# Fitting an antibody to an acidic zinc finger loop

How does an antibody grip a loop that mixes water-loving glutamates with small, uncharged residues? Covering a carboxylate takes away its water, a cost that charges or hydrogen bonds must repay, while cysteine and glycine offer little side chain to hold. This is the problem posed by a bacterial zinc finger DksA/TraR C4-type domain-containing protein.

Target sequence: MNKEKLEAIKNELEDEKALLEVKIDTLEKGEDFGSDVDSLEEETDESEAWENQSSASQELRQRLADIDLALEKIDKETYGKCEECGEDLGAEMIQINSTSRLCRPCKKLAREGEAI

Starting antibody Fv: VH: EVQLVESGGGLVQPGGSLRLSCAASGFTFDKYWMNWVRQAPGKGLEWVGEIRTEIFSYTTHYAESVKGRFTISRDDSKNSLYLQMNSLKTEDTAVYYCARRLLRLLGLSDGETGLDPWGQGTTVTVSS VL: DIVMTQTPLSLSVTPGQPASISCKSSQSLLTSDGRSRLNWVLQKPGQSPQRLIYEVSKRASGVPDRFSGSGSGTDFTLKISRVEAEDVGVYYCMQDWPVITFGQGTKLEIK

Modelled complex:
Amino acid sequence: MNKEKLEAIKNELEDEKALLEVKIDTLEKGEDFGSDVDSLEEETDESEAWENQSSASQELRQRLADIDLALEKIDKETYGKCEECGEDLGAEMIQINSTSRLCRPCKKLAREGEAI
Amino acid sequence: EVQLVESGGGLVQPGGSLRLSCAASGFTFDKYWMNWVRQAPGKGLEWVGEIRTEIFSYTTHYAESVKGRFTISRDDSKNSLYLQMNSLKTEDTAVYYCARRLLRLLGLSDGETGLDPWGQGTTVTVSS
Amino acid sequence: DIVMTQTPLSLSVTPGQPASISCKSSQSLLTSDGRSRLNWVLQKPGQSPQRLIYEVSKRASGVPDRFSGSGSGTDFTLKISRVEAEDVGVYYCMQDWPVITFGQGTKLEIK
């Protein structure tokens, strides 16, 4: 993969990271009902909001972790290679998901290994 | 028991050709990547190349010292690995081993990696 | 290309004494999932090579616990806590991502 394409991918990942950080901060600050547990409101409404906020925040943090890993791979010059076999993932797979970790054959092996 | 047996070694002149075979038994040959490793007299181990499985499109990789001269192939129906050696040089003189590469993600390997087993080797001598 | 450098290249040890072999790689062997793809292979006199240790520190089946591996990234060590006569041979470090590279080997002899 050439240097210009890598730089473009890196910039896109950094931009998405910045957006996710803002979204996570907004979710965790804007809906922090836990600090007002002593309020007159019913605990049921706050508990449901916490569960929804927690689930949404967890998904965003998972995406952020995937991005951080991809950025680390770019720095280590291992980006675009399968974590297990080392083969190039290919431009098509990277285009679909720039945080891809395994080639298609290794994904298939991983699914079969989980069955046992 | 899991076994690998090399054959086809012998004496050949520089510029000649030779084909090595490795017969596998006791395991599901078609699920594992296979390797050739050689050892020149009094020297260390040198990786020659690797062939992967059908789901990896039988991709091959070679050491730079043999690229373009050696070809690795496999016949999964015969549980056999091959090394076609062309344009042989005196520095290709070695004992040639085949070895199975364990795959961490393959459930049959229990998360193990490395080369296991190794065959007993077959000797190739390239001399005038 | 990754270069694997072993030190020492030859080692003479009194039985019952410890032995230590160093392996250094020209590039980090640490994958993004935190594993290092470093193996140790033993070739006893007159025998084919055999797997000794995989993933730095995991012993292959049948390998005595006096053998231990350690290290991360570029620096790795194989230790034998008490050398026995059956331990003589040549020890190779080997990396396997994406393809295979061997060190030069370290010959272990009994003094």
């Amino acid at each position: 993969m050439n240097k210009e394409k890598l730089e473009a991918i890196k910039n896109e990942l950094e931009d998405e990271k910045a957006l996710l950080e803002v979204k996570i901060d907004t979710l965790e600050k804007g809906e922090d009902f836990g600090s007002d547990v002593d309020s007159l409101e019913e605990e049921t409404d706050e508990s449901e909001a916490w569960e929804n906020q927690s689930s949404a925040s967890q998904e965003l943090r998972q995406r952020l972790a995937d991005i951080d890993l991809a950025l680390e791979k770019i720095d280590k010059e291992t980006y675009g290679k399968c974590e297990e076999c080392g083969e190039d993932l290919g431009a098509e797979m990277i285009q679909i998901n720039s945080t891809s970790r395994l080639c298609r054959p290794c994904k298939k092996l991983a699914r079969e290994g989980e069955a046992i | 028991e899991v076994q690998l047996v090399e054959s086809g070694g012998g004496l050949v002149q520089p510029g000649g050709s030779l084909r090595l075979s490795c017969a596998a038994s006791g395991f599901t040959f078609d699920k594992y990547w296979m390797n050739w490793v050689r050892q020149a007299p009094g020297k260390g181990l040198e990786w020659v190349g690797e062939i992967r499985t059908e789901i990896f499109s039988y991709t091959t990789h070679y050491a730079e010292s043999v690229k373009g001269r050696f070809t690795i192939s496999r016949d999964d129906s015969k549980n056999s690995l091959y090394l076609q050696m062309n344009s042989l040089k005196t520095e290709d003189t070695a004992v040639y081993y085949c070895a199975r590469r364990l795959l961490r993600l393959l459930g049959l390997s229990d998360g193990e990696t490395g080369l296991d087993p190794w065959g007993q080797g077959t000797t190739v001598t390239v001399s005038s | 290309d990754i270069v694997m450098t072993q030190t020492p290249l030859s080692l003479s040890v009194t039985p019952g004494q410890p032995a230590s072999i160093s392996c250094k790689s020209s590039q980090s062997l640490l994958t993004s999932d935190g594993r290092s793809r470093l193996n140790w292979v033993l070739q006893k006199p007159g025998q084919s090579p055999q797997r000794l240790i995989y993933e730095v520190s995991k012993r292959a089946s049948g390998v005595p616990d006096r053998f231990s591996g350690s290290g991360s990234g570029t620096d790795f060590t194989l230790k034998i806590s008490r050398v026995e006569a059956e331990d003589v041979g040549v020890y190779y470090c080997m990396q396997d991502w994406p393809v295979i590279t061997f060190g030069q080997g370290t010959k272990l002899e009994i003094k």

All structures and outcomes here come from a structure prediction model, not from measurement, and real binding may differ. Numbering runs sequentially along each chain, and antibody residues are marked heavy or light.

The starting antibody sits over the target loop from K81 to E87 and reaches the flanking helices. Each trial edits the template, meaning the best design so far.

## Trial 1

What happens with heavy I55R and T59P in CDR-H2, light R37K in CDR-L1 and light P98A in CDR-L3?

Result: Predicted binding is far weaker, and the template stays. In the template, heavy I55 rests on target P105 and L109, heavy T59 grazes target E87, light R37 hydrogen-bonds to the backbone of target E84, and light P98 covers target G86. The variant cannot be placed reliably. A charge may suit the nonpolar patch at heavy 55 poorly, but any of the edits could contribute.

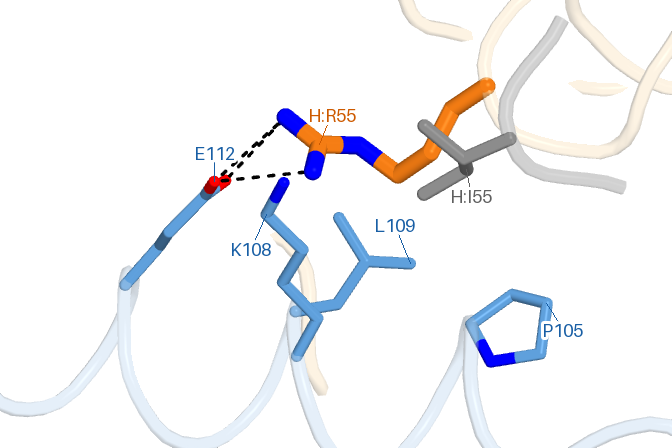
Heavy I55R near target P105, K108 and L109, with the old side chain gray, the new one orange and target residues blue. Only one of the repeated predictions is pictured each time, with dashes for its possible hydrogen bonds; a bond that most other predictions lack is treated as absent in the text.

## Trial 2

How does the design respond to heavy I55L and S57N in CDR-H2, with light T31V in CDR-L1?

Result: Predicted affinity is higher, and all three edits enter the template. Heavy L55 keeps the contact with target P105 and L109 using a differently branched hydrocarbon. Heavy 57 has no lasting contact before or after, while light V31 begins to brush target E83. These small differences do not clearly explain the gain.

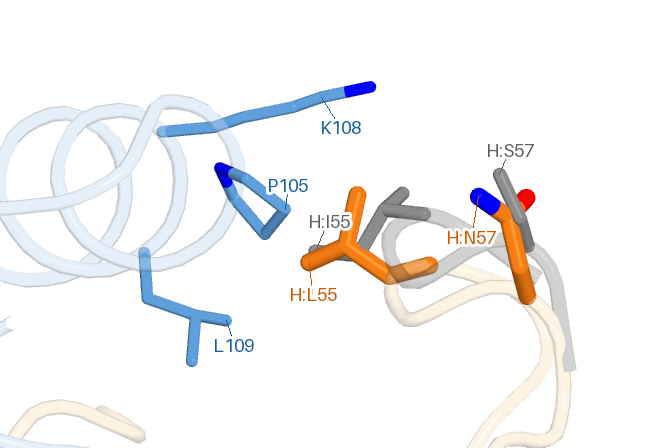
Heavy I55L and S57N, with target P105, K108 and L109.

## Trial 3

What follows from heavy W33R in CDR-H1, plus heavy R52M and L55I in CDR-H2?

Result: By the model, this variant is much less likely to bind, so it is dropped. In the template, heavy W33 and R52 both lie against target C85, and the arginine also hydrogen-bonds to its backbone and forms a salt bridge with target E87. No trustworthy pose emerges for the variant. Since the starting design accommodates heavy I55, losing the ring or the salt bridge seems the likelier cause.

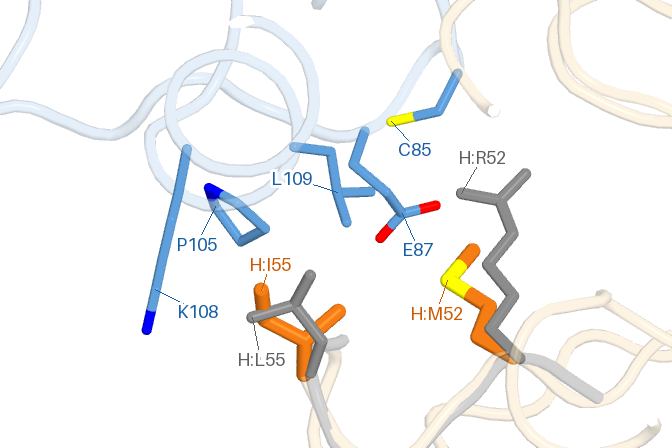
Heavy L55I and R52M, with target C85, E87, P105 and L109.

## Trial 4

What if CDR-H2 takes heavy R52L, L55F and F56I, and CDR-L1 takes light S28I?

Result: The variant is predicted to bind far more weakly, and the template is kept. Light S28 has no stable contact to lose, but leucine cannot replace the charge of heavy R52. Heavy L55 and F56, which share target P105 and L109, both change shape. Either disturbance could matter, though the new pose is too uncertain to tell.

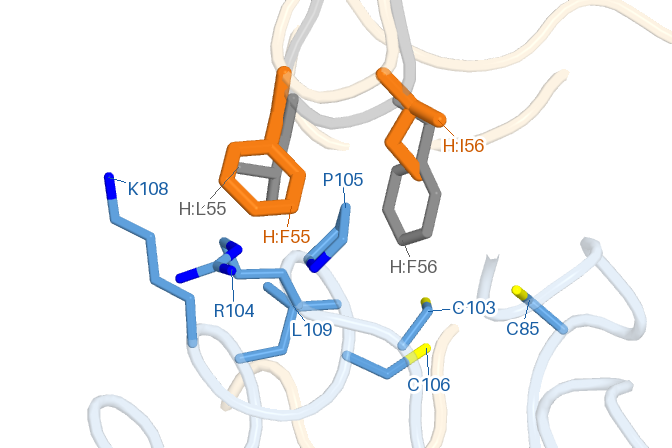
Heavy F56I and L55F laid onto the template's pose, near target C85, P105, C106 and L109.

## Trial 5

How do heavy R52V and F56W fare alongside light V31Y and P98Y?

Result: Predicted affinity is much lower, and nothing carries forward. The model finds no dependable placement. Valine cannot form the salt bridge to target E87, and larger rings may crowd the places where heavy F56 meets target C85 and C106, light V31 skims target E83, and light P98 meets target G86.

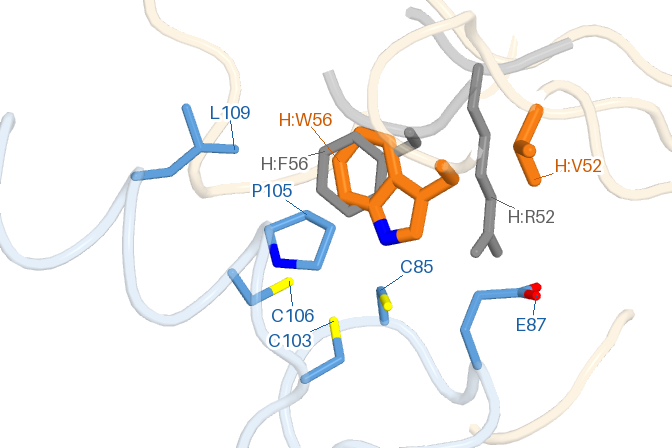
Heavy F56W and R52V, with target C85, E87, P105 and C106.

## Trial 6

What does heavy T53S, in CDR-H2, do alone?

Result: Predicted binding is about the same, and the template keeps threonine. Neither side chain holds a contact with the target, which may be why removing a methyl group matters so little.

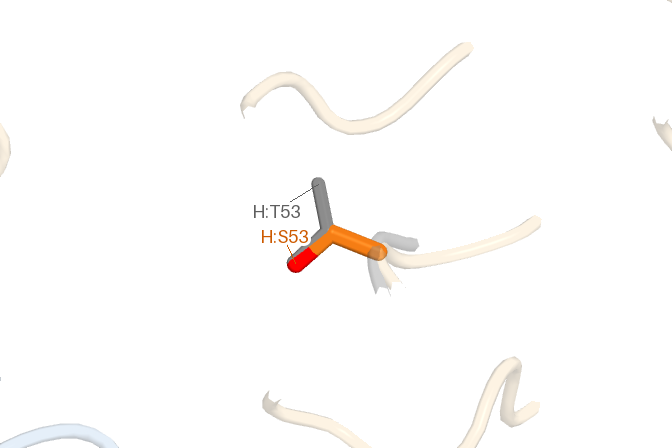
Heavy T53S, with no target residue close enough to draw.

## Trial 7

What comes of heavy K31Y in CDR-H1, heavy L103N in CDR-H3, and light L30Y and D33K in CDR-L1?

Result: This design is predicted to bind more tightly and becomes the template. Three positions that lacked stable contacts now reach the target. Light Y30 lies against target E72 and K76, hydrogen-bonds to E72 and makes a backbone hydrogen bond with T78. Heavy Y31 meets target I116, and heavy N103 lightly touches target E84 and L109.

Light D33K removes a negative charge beside target E84. The lysine contacts target L69 and E72, though it approaches a like charge in target R101. Added packing and reduced repulsion at the loop plausibly outweigh the contacts that heavy R52 and F56 lose with target C85, but no edit can be credited alone.

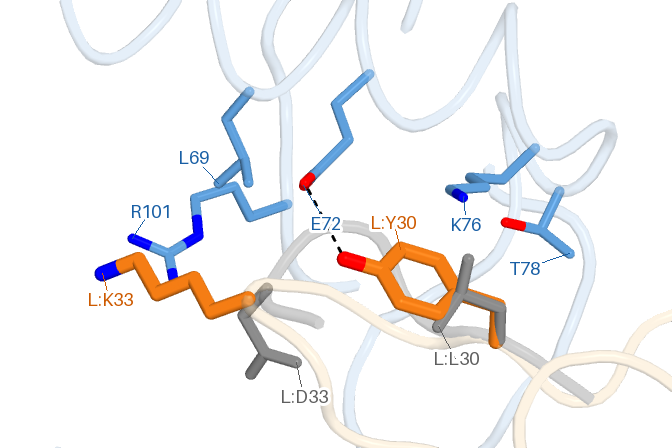
Light D33K and L30Y near target L69, E72, K76, T78 and R101, with the old binder laid onto the new pose.

## Trial 8

What does light V56I, in CDR-L2, do alone?

Result: Predicted binding is stronger, so the edit joins the template. Neither residue steadily touches the target, suggesting an indirect effect. Light Y30 gains packing against target K73, and light R37 gains a hydrogen bond to the backbone of target E83. Meanwhile, light Y30 and K33 lose their hydrogen bonds with target E72, and the lysine leaves target L69. The contacts do not show why this exchange is favorable.

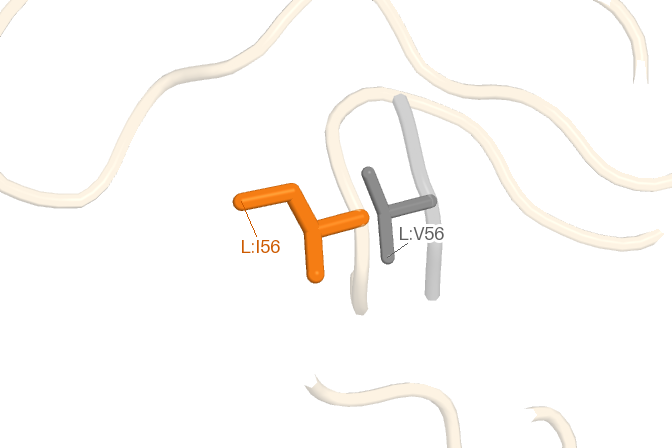
Light V56I, with no target residue close enough to draw.

## Trial 9

Does moving a side-chain branch in CDR-H3, through heavy L106I, make a difference?

Result: Predicted affinity is essentially unchanged, and the template stays. The leucine only skims target L109, G113 and I116, whereas isoleucine settles against L109 and I116. Closer contact does not always bring a better prediction.

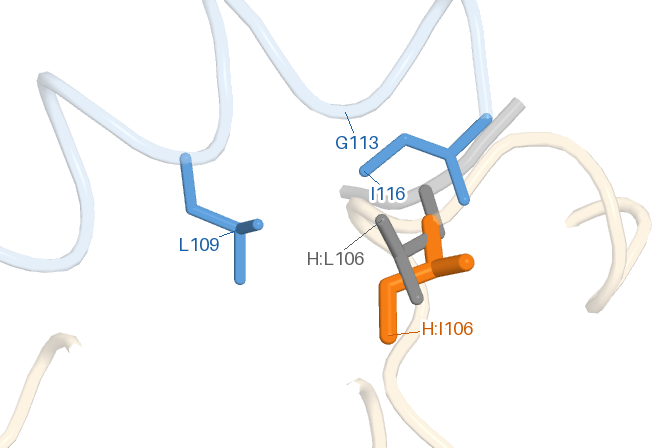
Heavy L106I, with target L109, G113 and I116.

## Trial 10

What happens when heavy R101N and R104S take arginines out of CDR-H3 and light S28R adds one to CDR-L1?

Result: The model rates binding much less likely, and the edits are discarded. Heavy 104 loses its salt bridge to target E84, and heavy 101 loses its faint touch on target E84 and C85. The pose shifts, and heavy L105 leaves target C106 and A110. Light 28 trades a hydrogen bond to the backbone of target K76 for a salt bridge with target E72, which apparently cannot make up for the losses.

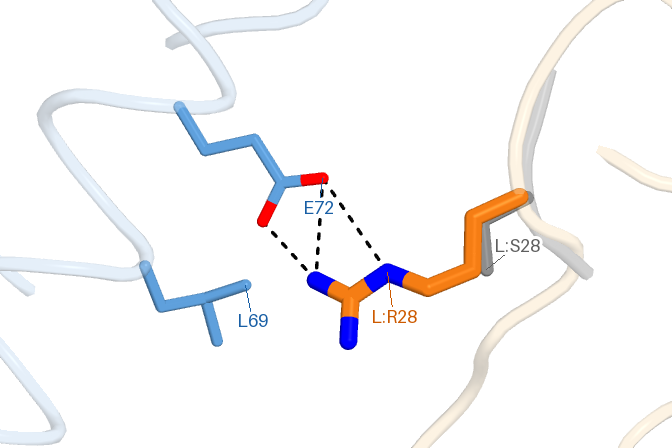
Light S28R near target L69 and E72, with the old binder laid onto the new pose.

## Trial 11

How does the site receive the nonpolar side chains of heavy R52F and light S28F, S32F and P98L?

Result: Predicted binding is much weaker, leaving the template unchanged. Every new side chain finds a surface: heavy F52 on target C85 and E87, light F28 on target K76, light F32 on target L69 and R101, and light L98 on target K81 and G86. However, the salt bridge to target E87 disappears, as do backbone hydrogen bonds with target K76 and T78. Nonpolar contact seems a poor substitute for these polar pairings.

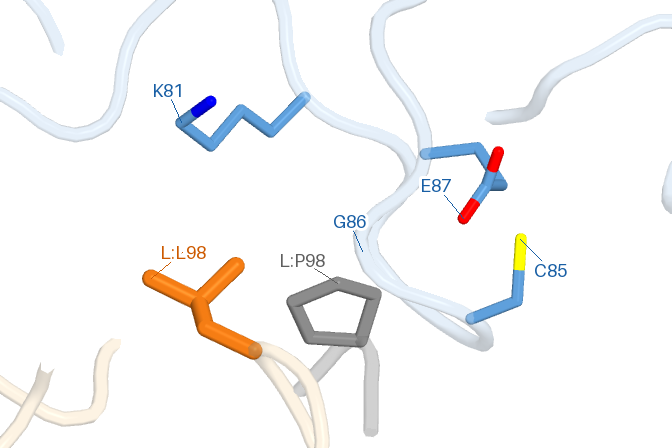
Light P98L, with target K81, C85, G86 and E87.

## Trial 12

What is the effect of three phenylalanines, heavy N103F with light R37F and W97F?

Result: Predicted affinity is far lower, and none is kept. Heavy F103 makes broader contact than asparagine, covering target E84, C85, C106 and L109. Yet light R37F gives up a salt bridge to target E84 and hydrogen bonds to the backbone of E83 and E84. In CDR-L3, light W97F loses hydrogen bonds to the backbone of target C82 and E83. Phenylalanine's ring has no donor, so the loop is probably left short of polar partners.

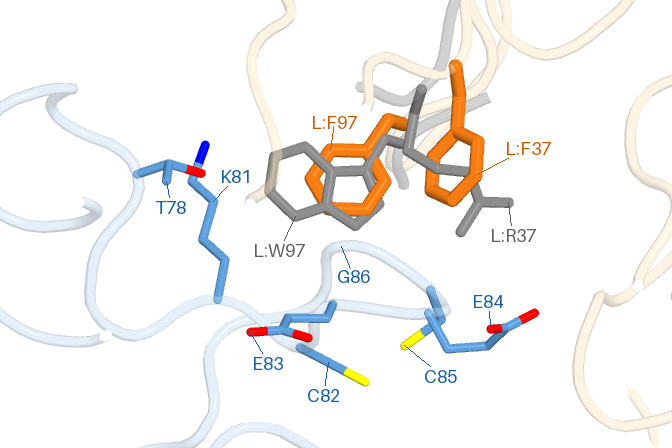
Light W97F and R37F, with target T78 and K81 through G86.

## Trial 13

Where do heavy L55I and N103G lead when combined with light Y30L and W97F?

Result: The design is predicted to bind much more weakly and is set aside. Heavy I55 keeps leucine's partners, and heavy 103 remains marginal. Light L30 still lies on target E72, K73 and K76 but lacks the backbone hydrogen bond with T78. Light F97 again loses tryptophan's hydrogen bonds and its reach to target T78 and K81. That repeated loss makes light W97F a suspect, although it is never tested alone.

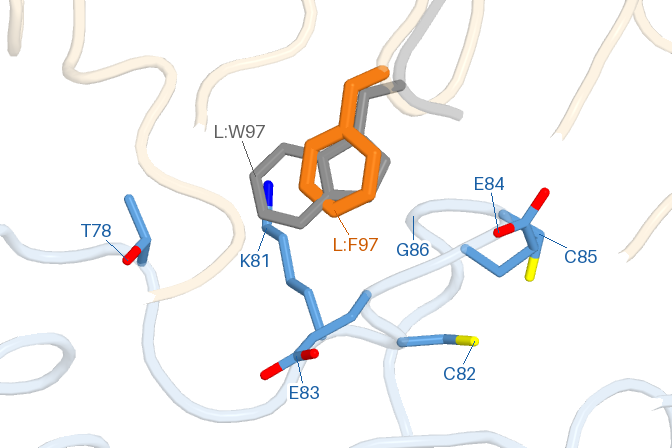
Light W97F, with target T78 and K81 through G86.

## Trial 14

What if light Y30K alone replaces a CDR-L1 ring with a positive charge?

Result: By the model, binding is far less likely, so tyrosine stays. The lysine forms a salt bridge with target E72 but gives up packing on target K73 and K76 and the backbone hydrogen bond with T78. Elsewhere, light R35 loses its salt bridge to target E83, and heavy Y31 leaves target I116. This isolated edit suggests that a broad ring across the helix is worth more than one charge pair.

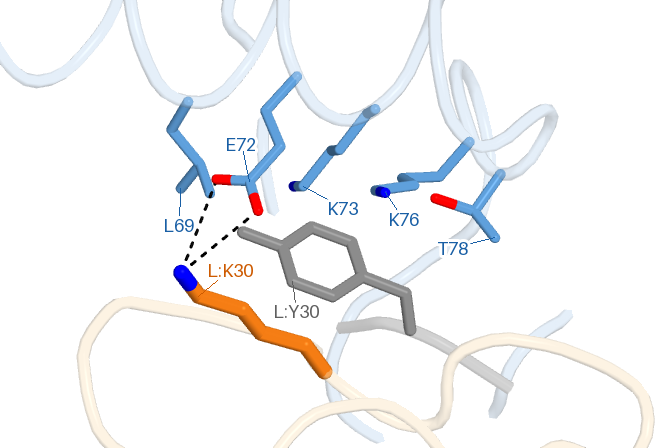
Light Y30K, with target E72, K73, K76 and T78.

## Trial 15

How do heavy R104K and L105F in CDR-H3 combine with light Y30L and R37F?

Result: Predicted binding is far weaker, and the template holds. Heavy F105 keeps leucine's partners and adds target L102, while light L30 retains tyrosine's contacts this time. Heavy K104 and light F37 still touch target E84, but both salt bridges are gone, a plausible cause. Lysine preserves the charge at heavy 104 but may lack the reach and forked geometry of arginine.

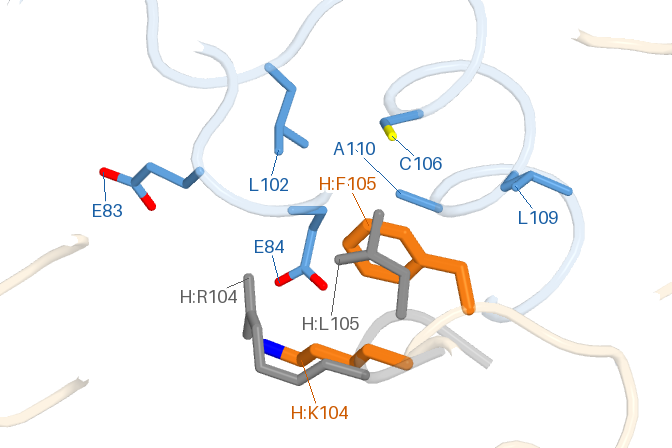
Heavy L105F and R104K, with target E84, L102, C106, L109 and A110.

## Trial 16

What results from heavy Y31M and W33L in CDR-H1, with heavy N103K and R104K in CDR-H3?

Result: Predicted affinity is much lower, and the edits are not adopted. The pose shifts. Heavy M31 loses target I116, heavy L33 loses target C85, and heavy K103 finds no steady partner. Heavy K104 only grazes target E84, again without a salt bridge. The causes cannot be separated, but positive charge alone seems insufficient.

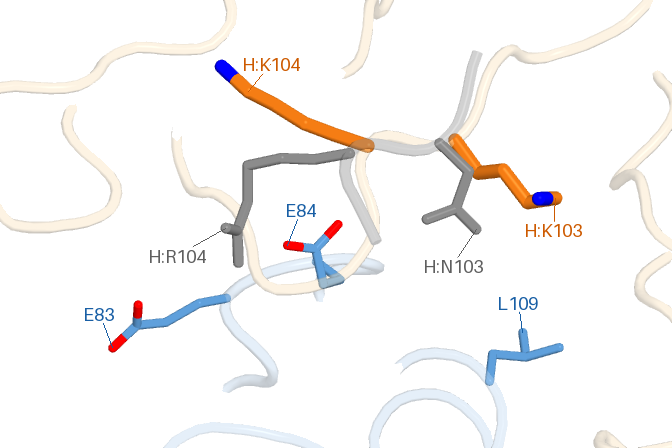
Heavy R104K and N103K, with target E83, E84 and L109.

## What the predictions favor

The best design is the template from trial 8, predicted to bind far more tightly than the start and modelled with a confident interface. It carries heavy K31Y, I55L, S57N and L103N, and light L30Y, T31V, D33K and V56I.

Final sequence: VH: EVQLVESGGGLVQPGGSLRLSCAASGFTFDYYWMNWVRQAPGKGLEWVGEIRTELFNYTTHYAESVKGRFTISRDDSKNSLYLQMNSLKTEDTAVYYCARRLNRLLGLSDGETGLDPWGQGTTVTVSS VL: DIVMTQTPLSLSVTPGQPASISCKSSQSLYVSKGRSRLNWVLQKPGQSPQRLIYEISKRASGVPDRFSGSGSGTDFTLKISRVEAEDVGVYYCMQDWPVITFGQGTKLEIK

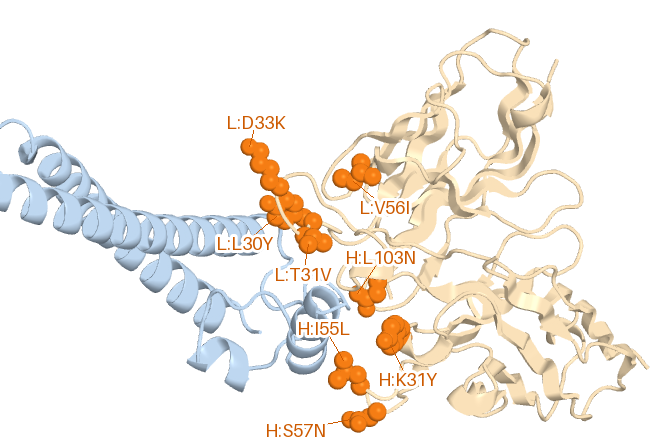
The final complex, with the target pale blue, the binder pale orange and side chains that differ from the start as orange spheres.

At the acidic loop, the predictions favor well-placed arginines: heavy R52 for target E87, heavy R104 and light R37 for target E84, and light R35 for target E83. They also favor light W97, which both covers the loop and hydrogen-bonds to its backbone, with heavy W33 against target C85 and compact light P98 against target G86.

On the helices, they favor rings and leucines. Light Y30 spans target E72, K73 and K76, while heavy L55, F56 and L105 share the patch around target P105, C106 and L109. Farther out, heavy Y31 and L108 meet target I116.

Most of these preferences are inferred from grouped edits, although single edits support tyrosine over lysine at light 30 and isoleucine over valine at light 56. The predictions argue against placing an acid beside target E84, swapping its arginine partners for lysine, or trading the loop's salt bridges and hydrogen bonds for nonpolar bulk.